The target was a rhodanese domain-containing protein from Lactobacillus.

Target sequence: MHKISTKTLKKILLDNPNIHLIDVRTPIEFAFGHVPESINFPVEEINQFNFPKDDKYYFICHAGSRAKHACNQLQKRGYTNITHVTDGFSSWNGEVESGF

Starting antibody Fv, numbered sequentially along each chain: VH: EVQLQESGPSLVKPSQTLSLTCSVTGDSEDVDDLSWIRKFPGNKLEYMGYINFRDLVDYHPSLKSRISITRDTSKNQHYLQLSSVTTEDTATYYCANSDGVYWGEGTLVTVSA VL: DIVLTQSPATLSVTPGDSVSLSCRASQSVDRILHWYQQKSHESPRLLIKYASIRNSGIPSRFSGSGSGTDFTLSINSVETEDFGMYFCQQDNQLPLTFGGGTKLEIK

Backbone model:
């Protein structure tokens, strides 16, 4: 499992905006603001995550703990290219989209 | 070990402003966002409003003209103000976190002359 | 506003019975529908989240199903501690809304 900060994530998104960024917060948290083009997939539903195992995924939550849990569960299921955004959306200072 | 606790007056006169505090204790970022919910006599629950960690708010449309939700991060406290109360605002008031796992114990507020 | 209609309003049962409680949404909430239990003098207790996922510590006799507009909470073999109020709640759309509740009571 790779680990990055939101500062590093912001640089990555400037270079490649089409990364798979998964926001594991609740739908209402997501609706009040999220990283642009992120996908909401609440941590409680992580067992239903079935995206291709060979792709690269970044996981973000509010402060890091829910994303860490999601990453650990997916590693147990054979996902090999998982990056945990450790400081979460609470530390994000880039552009923000709103809405479900 | 996260705990939410509502506090404030149990009796408020009509036309006054109801003011409640939700105190958050314990180590959890799971309670940075907070909702206020009330339960009327007759067991009906009503969402009142929500505040996120950046002070963005949403209010139930029926309360929009008389509700204010704020917070003080330095005290780990959230505040509810409901102005111009009537006897119809008699209810048990709760604070709860965004995923509904943590609820305060609730505080009964009676609006009576 | 999304209206959640719970039925029946009251269920009178004997411990050991199996029951189903209904929640119907006025428009789709996908799977973003949650179930709470509230006993007298207690705060609401989250039972089921996202239609079918038991919250931590919830006994396996509680299960949920549904998607879209029609949702069911099932209790297999009701126990004496299960009597009380049951509410569904959606947070797919603001304002957040609750159903009117189902009272589960001893026959």

All structures were computed, and every binding outcome was inferred from them rather than measured.

## Trial 1: Heavy 29 and 32, light 92

Heavy p.Glu29Thr and p.Asp32Gln, together with light p.Asn92Leu, were predicted to be strongly deleterious. In the starting CDR-H1, heavy Glu29 lay against target Ala63, and heavy Asp32 met target His62 through packing and a hydrogen bond. Light Asn92, in CDR-L3, only grazed target Phe100. The variant could not be placed reliably on the target, so its contacts were unknown and no single mutation could be blamed. The starting sequence remained the working design.

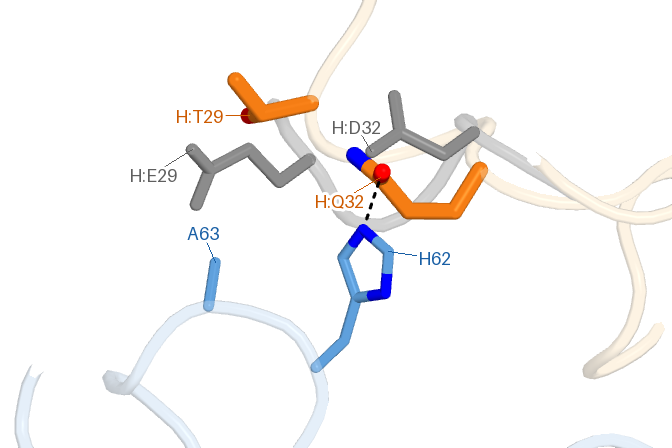
Heavy p.Asp32Gln and p.Glu29Thr beside target His62 and Ala63, with old side chains in gray, new ones in orange and target residues in blue. Throughout, dashed lines are the polar contacts of just the one model drawn; the text goes by what most predictions agree on, which may be fewer bonds.

## Trial 2: Heavy 54

Predicted affinity was lower with heavy p.Arg54Met, in CDR-H2. The arginine had formed hydrogen bonds to the backbone of target Phe89 and Trp92, whereas methionine simply rested against Phe89. A methionine side chain is long but cannot donate hydrogen bonds, which probably accounted for the loss. Arginine was retained.

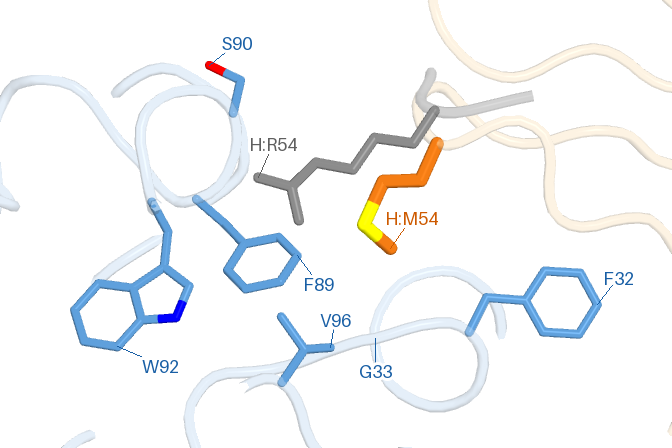
Heavy p.Arg54Met with target Phe32, Gly33, Phe89, Ser90, Trp92 and Val96.

## Trial 3: Heavy 50 and 53, light 50

Combining heavy p.Tyr50Val and p.Phe53Ile with light p.Tyr50Phe gave a much lower predicted affinity. In CDR-H2, heavy Tyr50 had packed against target Ile28 and Phe32, and heavy Phe53 against target His62, Phe89 and Ser90. Light Tyr50, in CDR-L2, had covered target Pro27, Pro42, Glu44 and Glu45. No dependable arrangement of the mutant complex emerged. Removing aromatic rings from the heavy chain may have cost important surface, but that could not be separated from the loss of the light-chain hydroxyl. The set was discarded.

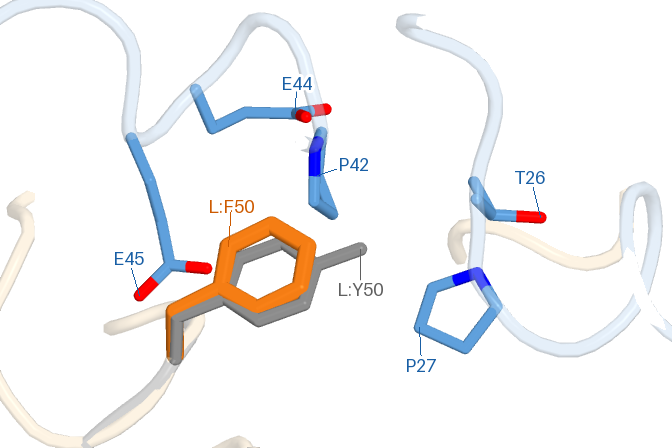
Light p.Tyr50Phe, laid onto the earlier design's pose, with target Thr26, Pro27, Pro42, Glu44 and Glu45.

## Trial 4: Heavy 50

Heavy p.Tyr50His was predicted to be neutral. Like tyrosine, histidine lay against target Ile28 and Phe32, suggesting that a smaller, more polar ring could still present an adequate flat face to this hydrophobic patch. The working design kept its tyrosine.

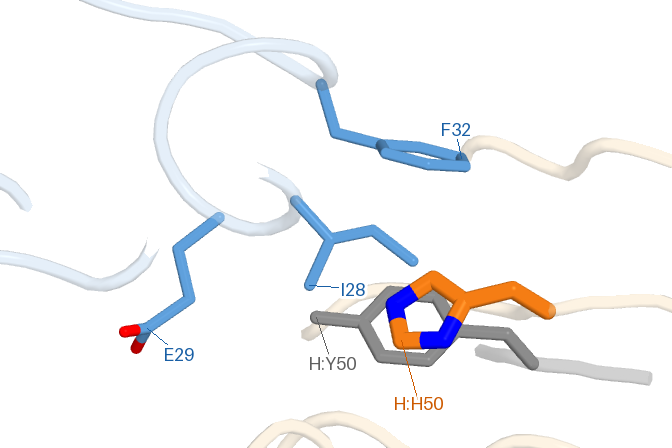
Heavy p.Tyr50His with target Ile28, Glu29 and Phe32.

## Trial 5: Light 92

With light p.Asn92Arg, predicted affinity was higher. Both the old and the new CDR-L3 side chain made only glancing contact with target Phe100, so the contacts did not explain the gain. A longer-range attraction to the acidic residues of the target site was possible but unproven. The mutation entered the working design.

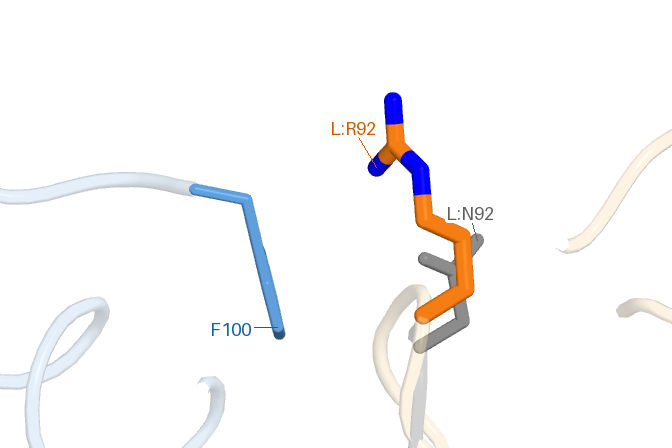
Light p.Asn92Arg with target Phe100.

## Trial 6: Heavy 29

The mutation heavy p.Glu29Gln was predicted to be deleterious. In the working design, the glutamate packed against target Ala63 and formed hydrogen bonds to its backbone and to target Ser65. Glutamine merely brushed target His62 and Ala63. Because the side chains are similar in size, the result pointed to the charged carboxylate, a good acceptor for backbone amides and hydroxyl groups. Glutamate stayed in place.

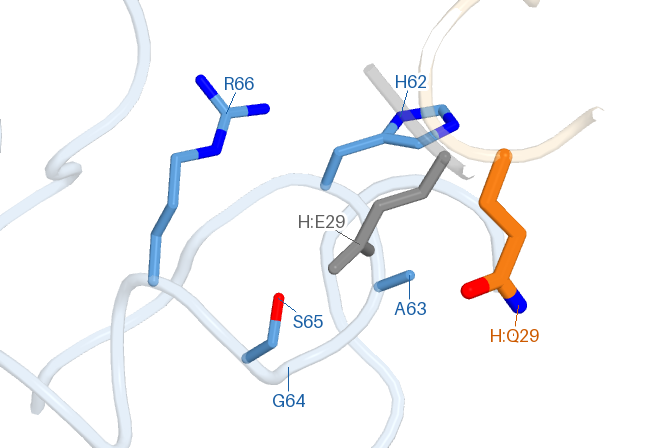
Heavy p.Glu29Gln with target His62, Ala63, Gly64, Ser65 and Arg66.

## Trial 7: Heavy 30, 32 and 99

Heavy p.Asp30Tyr, p.Asp32Tyr and p.Asp99Ser were jointly predicted to be beneficial. Heavy position 30 had no consistent contact with the target before or after. Heavy Tyr32 gave up the aspartate's hydrogen bond to target His62, bonded instead to target Glu29 and Arg66, and packed against target Glu29 and His62. Nearby, heavy Glu29 lost its packing against target Ala63.

In CDR-H3, heavy Asp99 had sat close to the like charge of target Glu44, whereas serine was uncharged and lightly touched target Thr26. Relief of that repulsion was a plausible contribution, although this trial isolated none of the mutations. All three were carried forward.

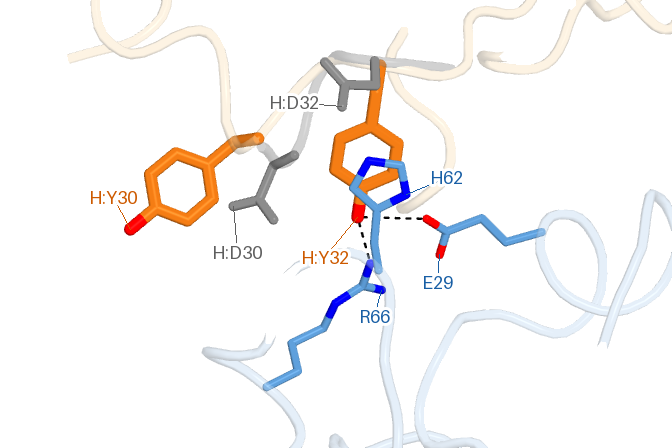
Heavy p.Asp32Tyr and p.Asp30Tyr with target Glu29, His62 and Arg66.

## Trial 8: Heavy 50 and 53, light 32

When heavy p.Tyr50Met and p.Phe53Thr were made with light p.Ile32Val, predicted affinity was far lower. Heavy Met50 still lay against target Ile28 and Phe32, and light Val32, in CDR-L1, still met target Pro27. Heavy Thr53 kept contact with target His62 but no longer reached Phe89 or Ser90.

Elsewhere, heavy Arg54 gained packing against target Phe89, as did light Asp91 and Leu94 against target Ile28. Packing was lost between heavy Ser98 and target Glu29, and between light Ile53 and target Glu45. The missing phenyl ring at heavy position 53 offered one explanation, but the other mutations could also have contributed. None was kept.

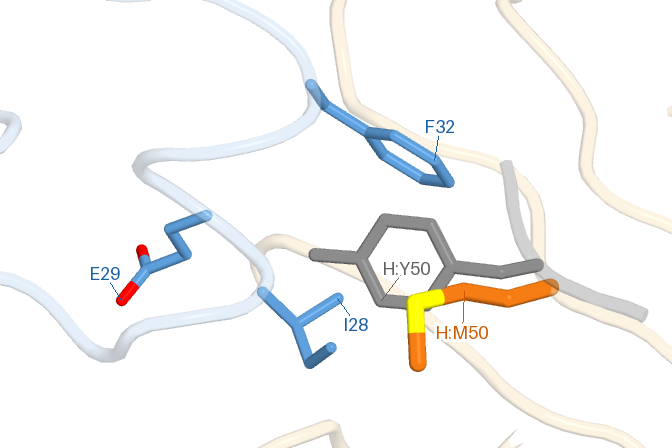
Heavy p.Tyr50Met with target Ile28, Glu29 and Phe32.

## Trial 9: Light 91

On its own, light p.Asp91Thr was predicted to be strongly deleterious. Either residue at this CDR-L3 position only skimmed target Pro27, Ile28 and Phe100, so the direct contacts did not account for so large an effect. However, heavy Ser98 ceased to pack against target Glu29, and light Ile53 against target Glu45. The aspartate may therefore have supported the arrangement of the loops indirectly. It was retained.

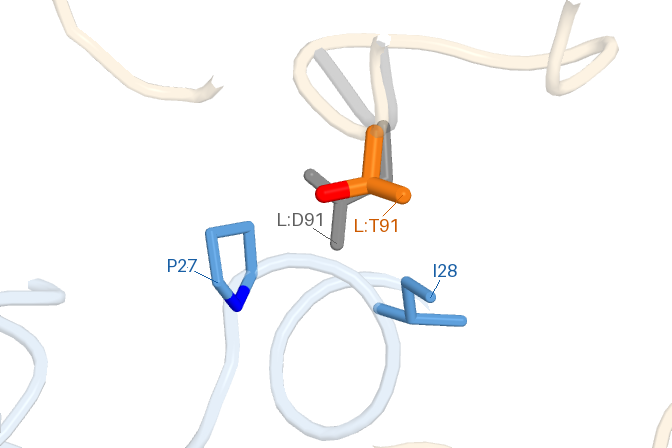
Light p.Asp91Thr with target Pro27 and Ile28.

## Trial 10: Heavy 32

Heavy p.Tyr32Asp, a return to the starting residue, gave a higher predicted affinity. The tyrosine's contacts with target Glu29 and Arg66 disappeared, while aspartate restored the hydrogen bond to target His62 and continued to pack against it. Heavy Glu29 also gained packing against target Cys61 and hydrogen bonds to the backbone of target Ala63 and Gly64. The smaller residue seemed to let CDR-H1 settle against this target loop.

The reversion was adopted. It implied that the gain in trial 7 had come from heavy Tyr30, heavy Ser99 or both.

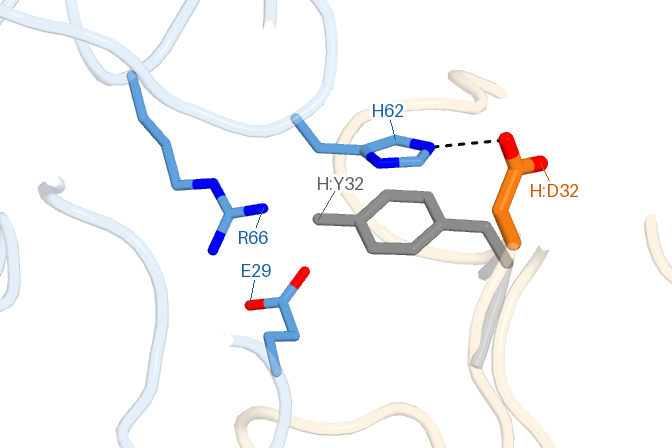
Heavy p.Tyr32Asp with target Glu29, His62 and Arg66.

## Trial 11: Heavy 28 and 30, light 91

A variant carrying heavy p.Ser28Gly and p.Tyr30Glu with light p.Asp91Ser had a much lower predicted affinity. In CDR-H1, heavy Ser28 had grazed target His62 and Ala63, and heavy Tyr30 had by now come to rest against target Arg66. Neither replacement held a lasting contact. Light Ser91 kept the aspartate's marginal contacts with target Pro27, Ile28 and Phe100.

Heavy Glu29 exchanged packing against target Cys61 for His62, and lost its hydrogen bond to the target Gly64 backbone and that between its own backbone and target Arg66. Light Ile53 gained contact with target Glu44. A loosened CDR-H1 and, given trial 9, the removal of light Asp91 were both credible causes. The working design was unchanged.

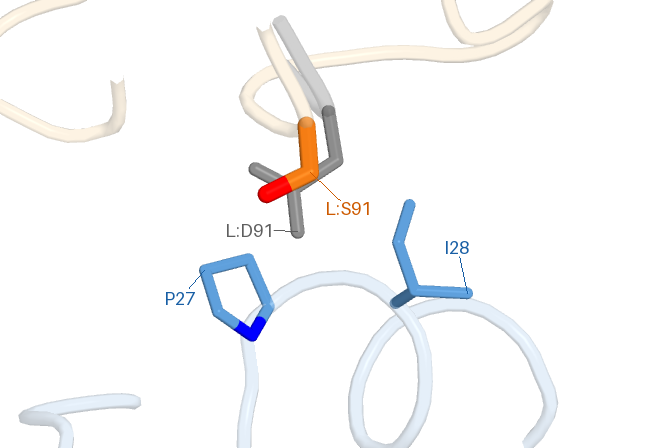
Light p.Asp91Ser with target Pro27 and Ile28.

## Trial 12: Heavy 50

Heavy p.Tyr50His, repeated in the updated working design, left predicted affinity about the same. Histidine again preserved the packing against target Ile28 and Phe32. A hydrogen bond from heavy Ser98 to target Glu29 was lost without evident net cost. The mutation was not carried forward.

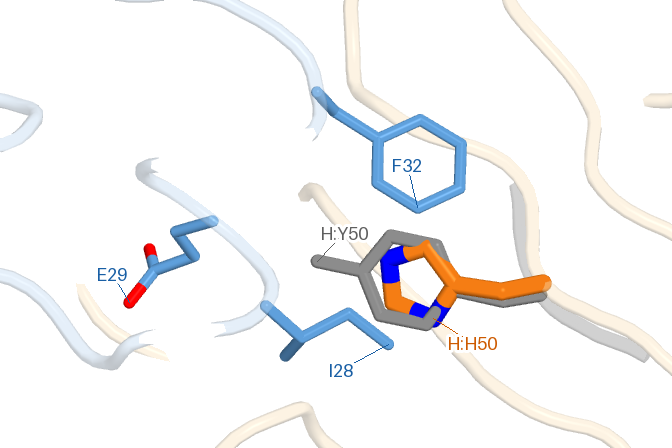
Heavy p.Tyr50His beside target Ile28, Glu29 and Phe32.

## Trial 13: Heavy 56 and 99, light 96

Together, heavy p.Leu56Val, heavy p.Ser99Gly and light p.Leu96Pro were predicted to be highly deleterious. Heavy Val56, in CDR-H2, maintained the leucine's contact with target Phe32. Heavy Gly99 still brushed target Thr26 but no longer Glu44. In CDR-L3, light Leu96 had packed against target Ile28, which proline scarcely reached.

Heavy Asn52 traded packing against target Phe32 for a hydrogen bond to its backbone, and light Ile53 and Asp91 gained packing against target Glu44 and Ile28, respectively. Hydrogen bonds were lost from heavy Glu29 to the target Arg66 backbone and from heavy Ser98 to target Glu29. Reduced hydrophobic contact, or the effects of glycine and proline on loop shape, may have been responsible. The mutations were not tested separately, and all were dropped.

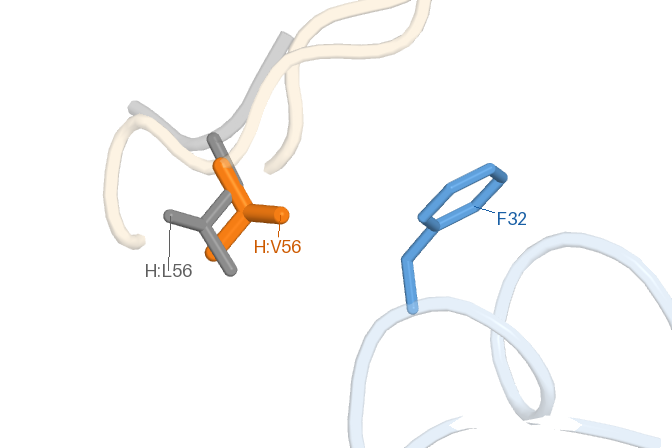
Heavy p.Leu56Val with target Phe32.

## Trial 14: Light 53

For light p.Ile53Tyr, in CDR-L2, predicted affinity was lower. Tyrosine retained the isoleucine's packing against target Glu45 and added a hydrogen bond to target Gln48. The contacts thus left the decline unexplained, and showed that an added hydrogen bond need not improve a design. Isoleucine was kept.

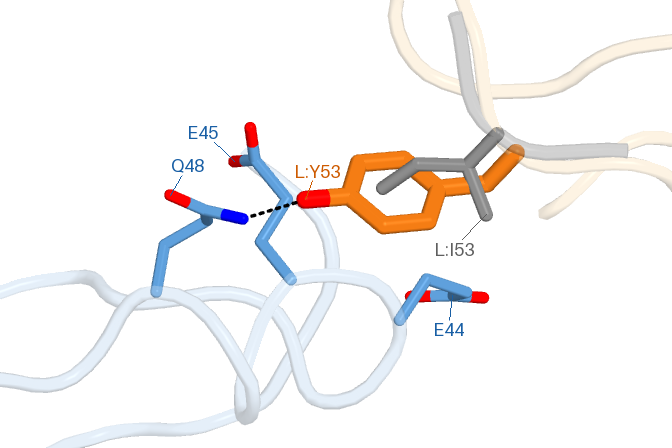
Light p.Ile53Tyr with target Glu44, Glu45 and Gln48.

## Trial 15: Heavy 50

Heavy p.Tyr50Gly lowered predicted affinity sharply. Where tyrosine had covered target Ile28 and Phe32, glycine made only faint contact with Phe32. Heavy Glu29 also lost its packing against target Cys61 and its hydrogen bonds to the backbone of target Ala63 and Gly64. New packing of light Ile53 against target Glu44 and light Asp91 against target Pro27 did not compensate. Since histidine had been tolerated, the position appeared to need a substantial side chain, though not necessarily tyrosine. The mutation was rejected.

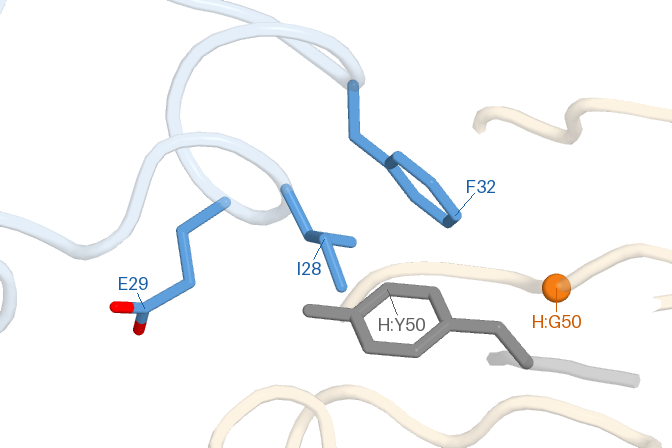
Heavy p.Tyr50Gly with target Ile28, Glu29 and Phe32.

## The final design and the target's preferences

The best design was that of trial 10, which differed from the start by heavy p.Asp30Tyr, heavy p.Asp99Ser and light p.Asn92Arg. Its predicted affinity was far higher than that of the starting Fv, and its interface was modelled with confidence.

Final sequence: VH: EVQLQESGPSLVKPSQTLSLTCSVTGDSEYVDDLSWIRKFPGNKLEYMGYINFRDLVDYHPSLKSRISITRDTSKNQHYLQLSSVTTEDTATYYCANSSGVYWGEGTLVTVSA VL: DIVLTQSPATLSVTPGDSVSLSCRASQSVDRILHWYQQKSHESPRLLIKYASIRNSGIPSRFSGSGSGTDFTLSINSVETEDFGMYFCQQDRQLPLTFGGGTKLEIK

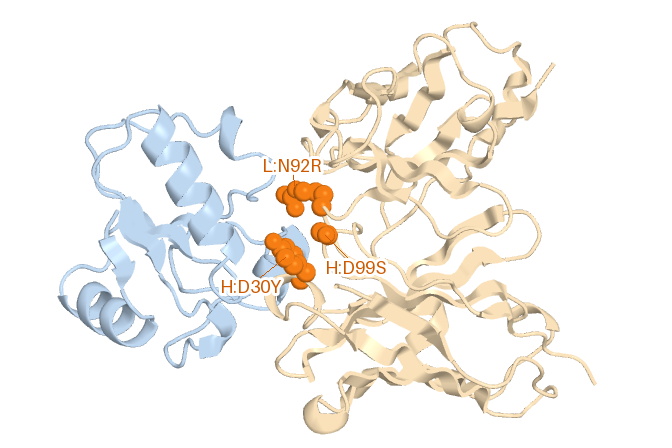
The final complex, with the target in pale blue, the binder in pale orange and side chains that differ from the start as orange spheres.

Along target Cys61 to Arg66, the predictions favored carboxylates in CDR-H1. Heavy Glu29 bonded to the target backbone and formed a salt bridge with target Arg66, while the short heavy Asp32 engaged target His62. Heavy Tyr30 lay against target Arg66, and uncharged heavy Ser99 avoided placing an acid beside target Glu44, although their benefits were never separated.

Around target Ile28 and Phe32, the predictions favored a ring at heavy position 50, either tyrosine or histidine, in a patch that also included heavy Leu56 and light Leu94 and Leu96. They preferred the hydrogen-bond donor heavy Arg54 for the backbone of target Phe89 and Trp92, and arginine over asparagine at light position 92. Aromatic heavy Phe53 and light Tyr50 made broad contacts but were changed only in combinations. Light Arg31 and Lys49 formed salt bridges with target Glu45 and Glu44, respectively, and were never varied.

The clearest changes to avoid, according to the predictions, were removing the side chain at heavy position 50 and replacing light Asp91 with threonine, despite its slight contact with the target. Glutamine at heavy position 29, methionine at heavy position 54 and tyrosine at heavy position 32 or light position 53 were also disfavored.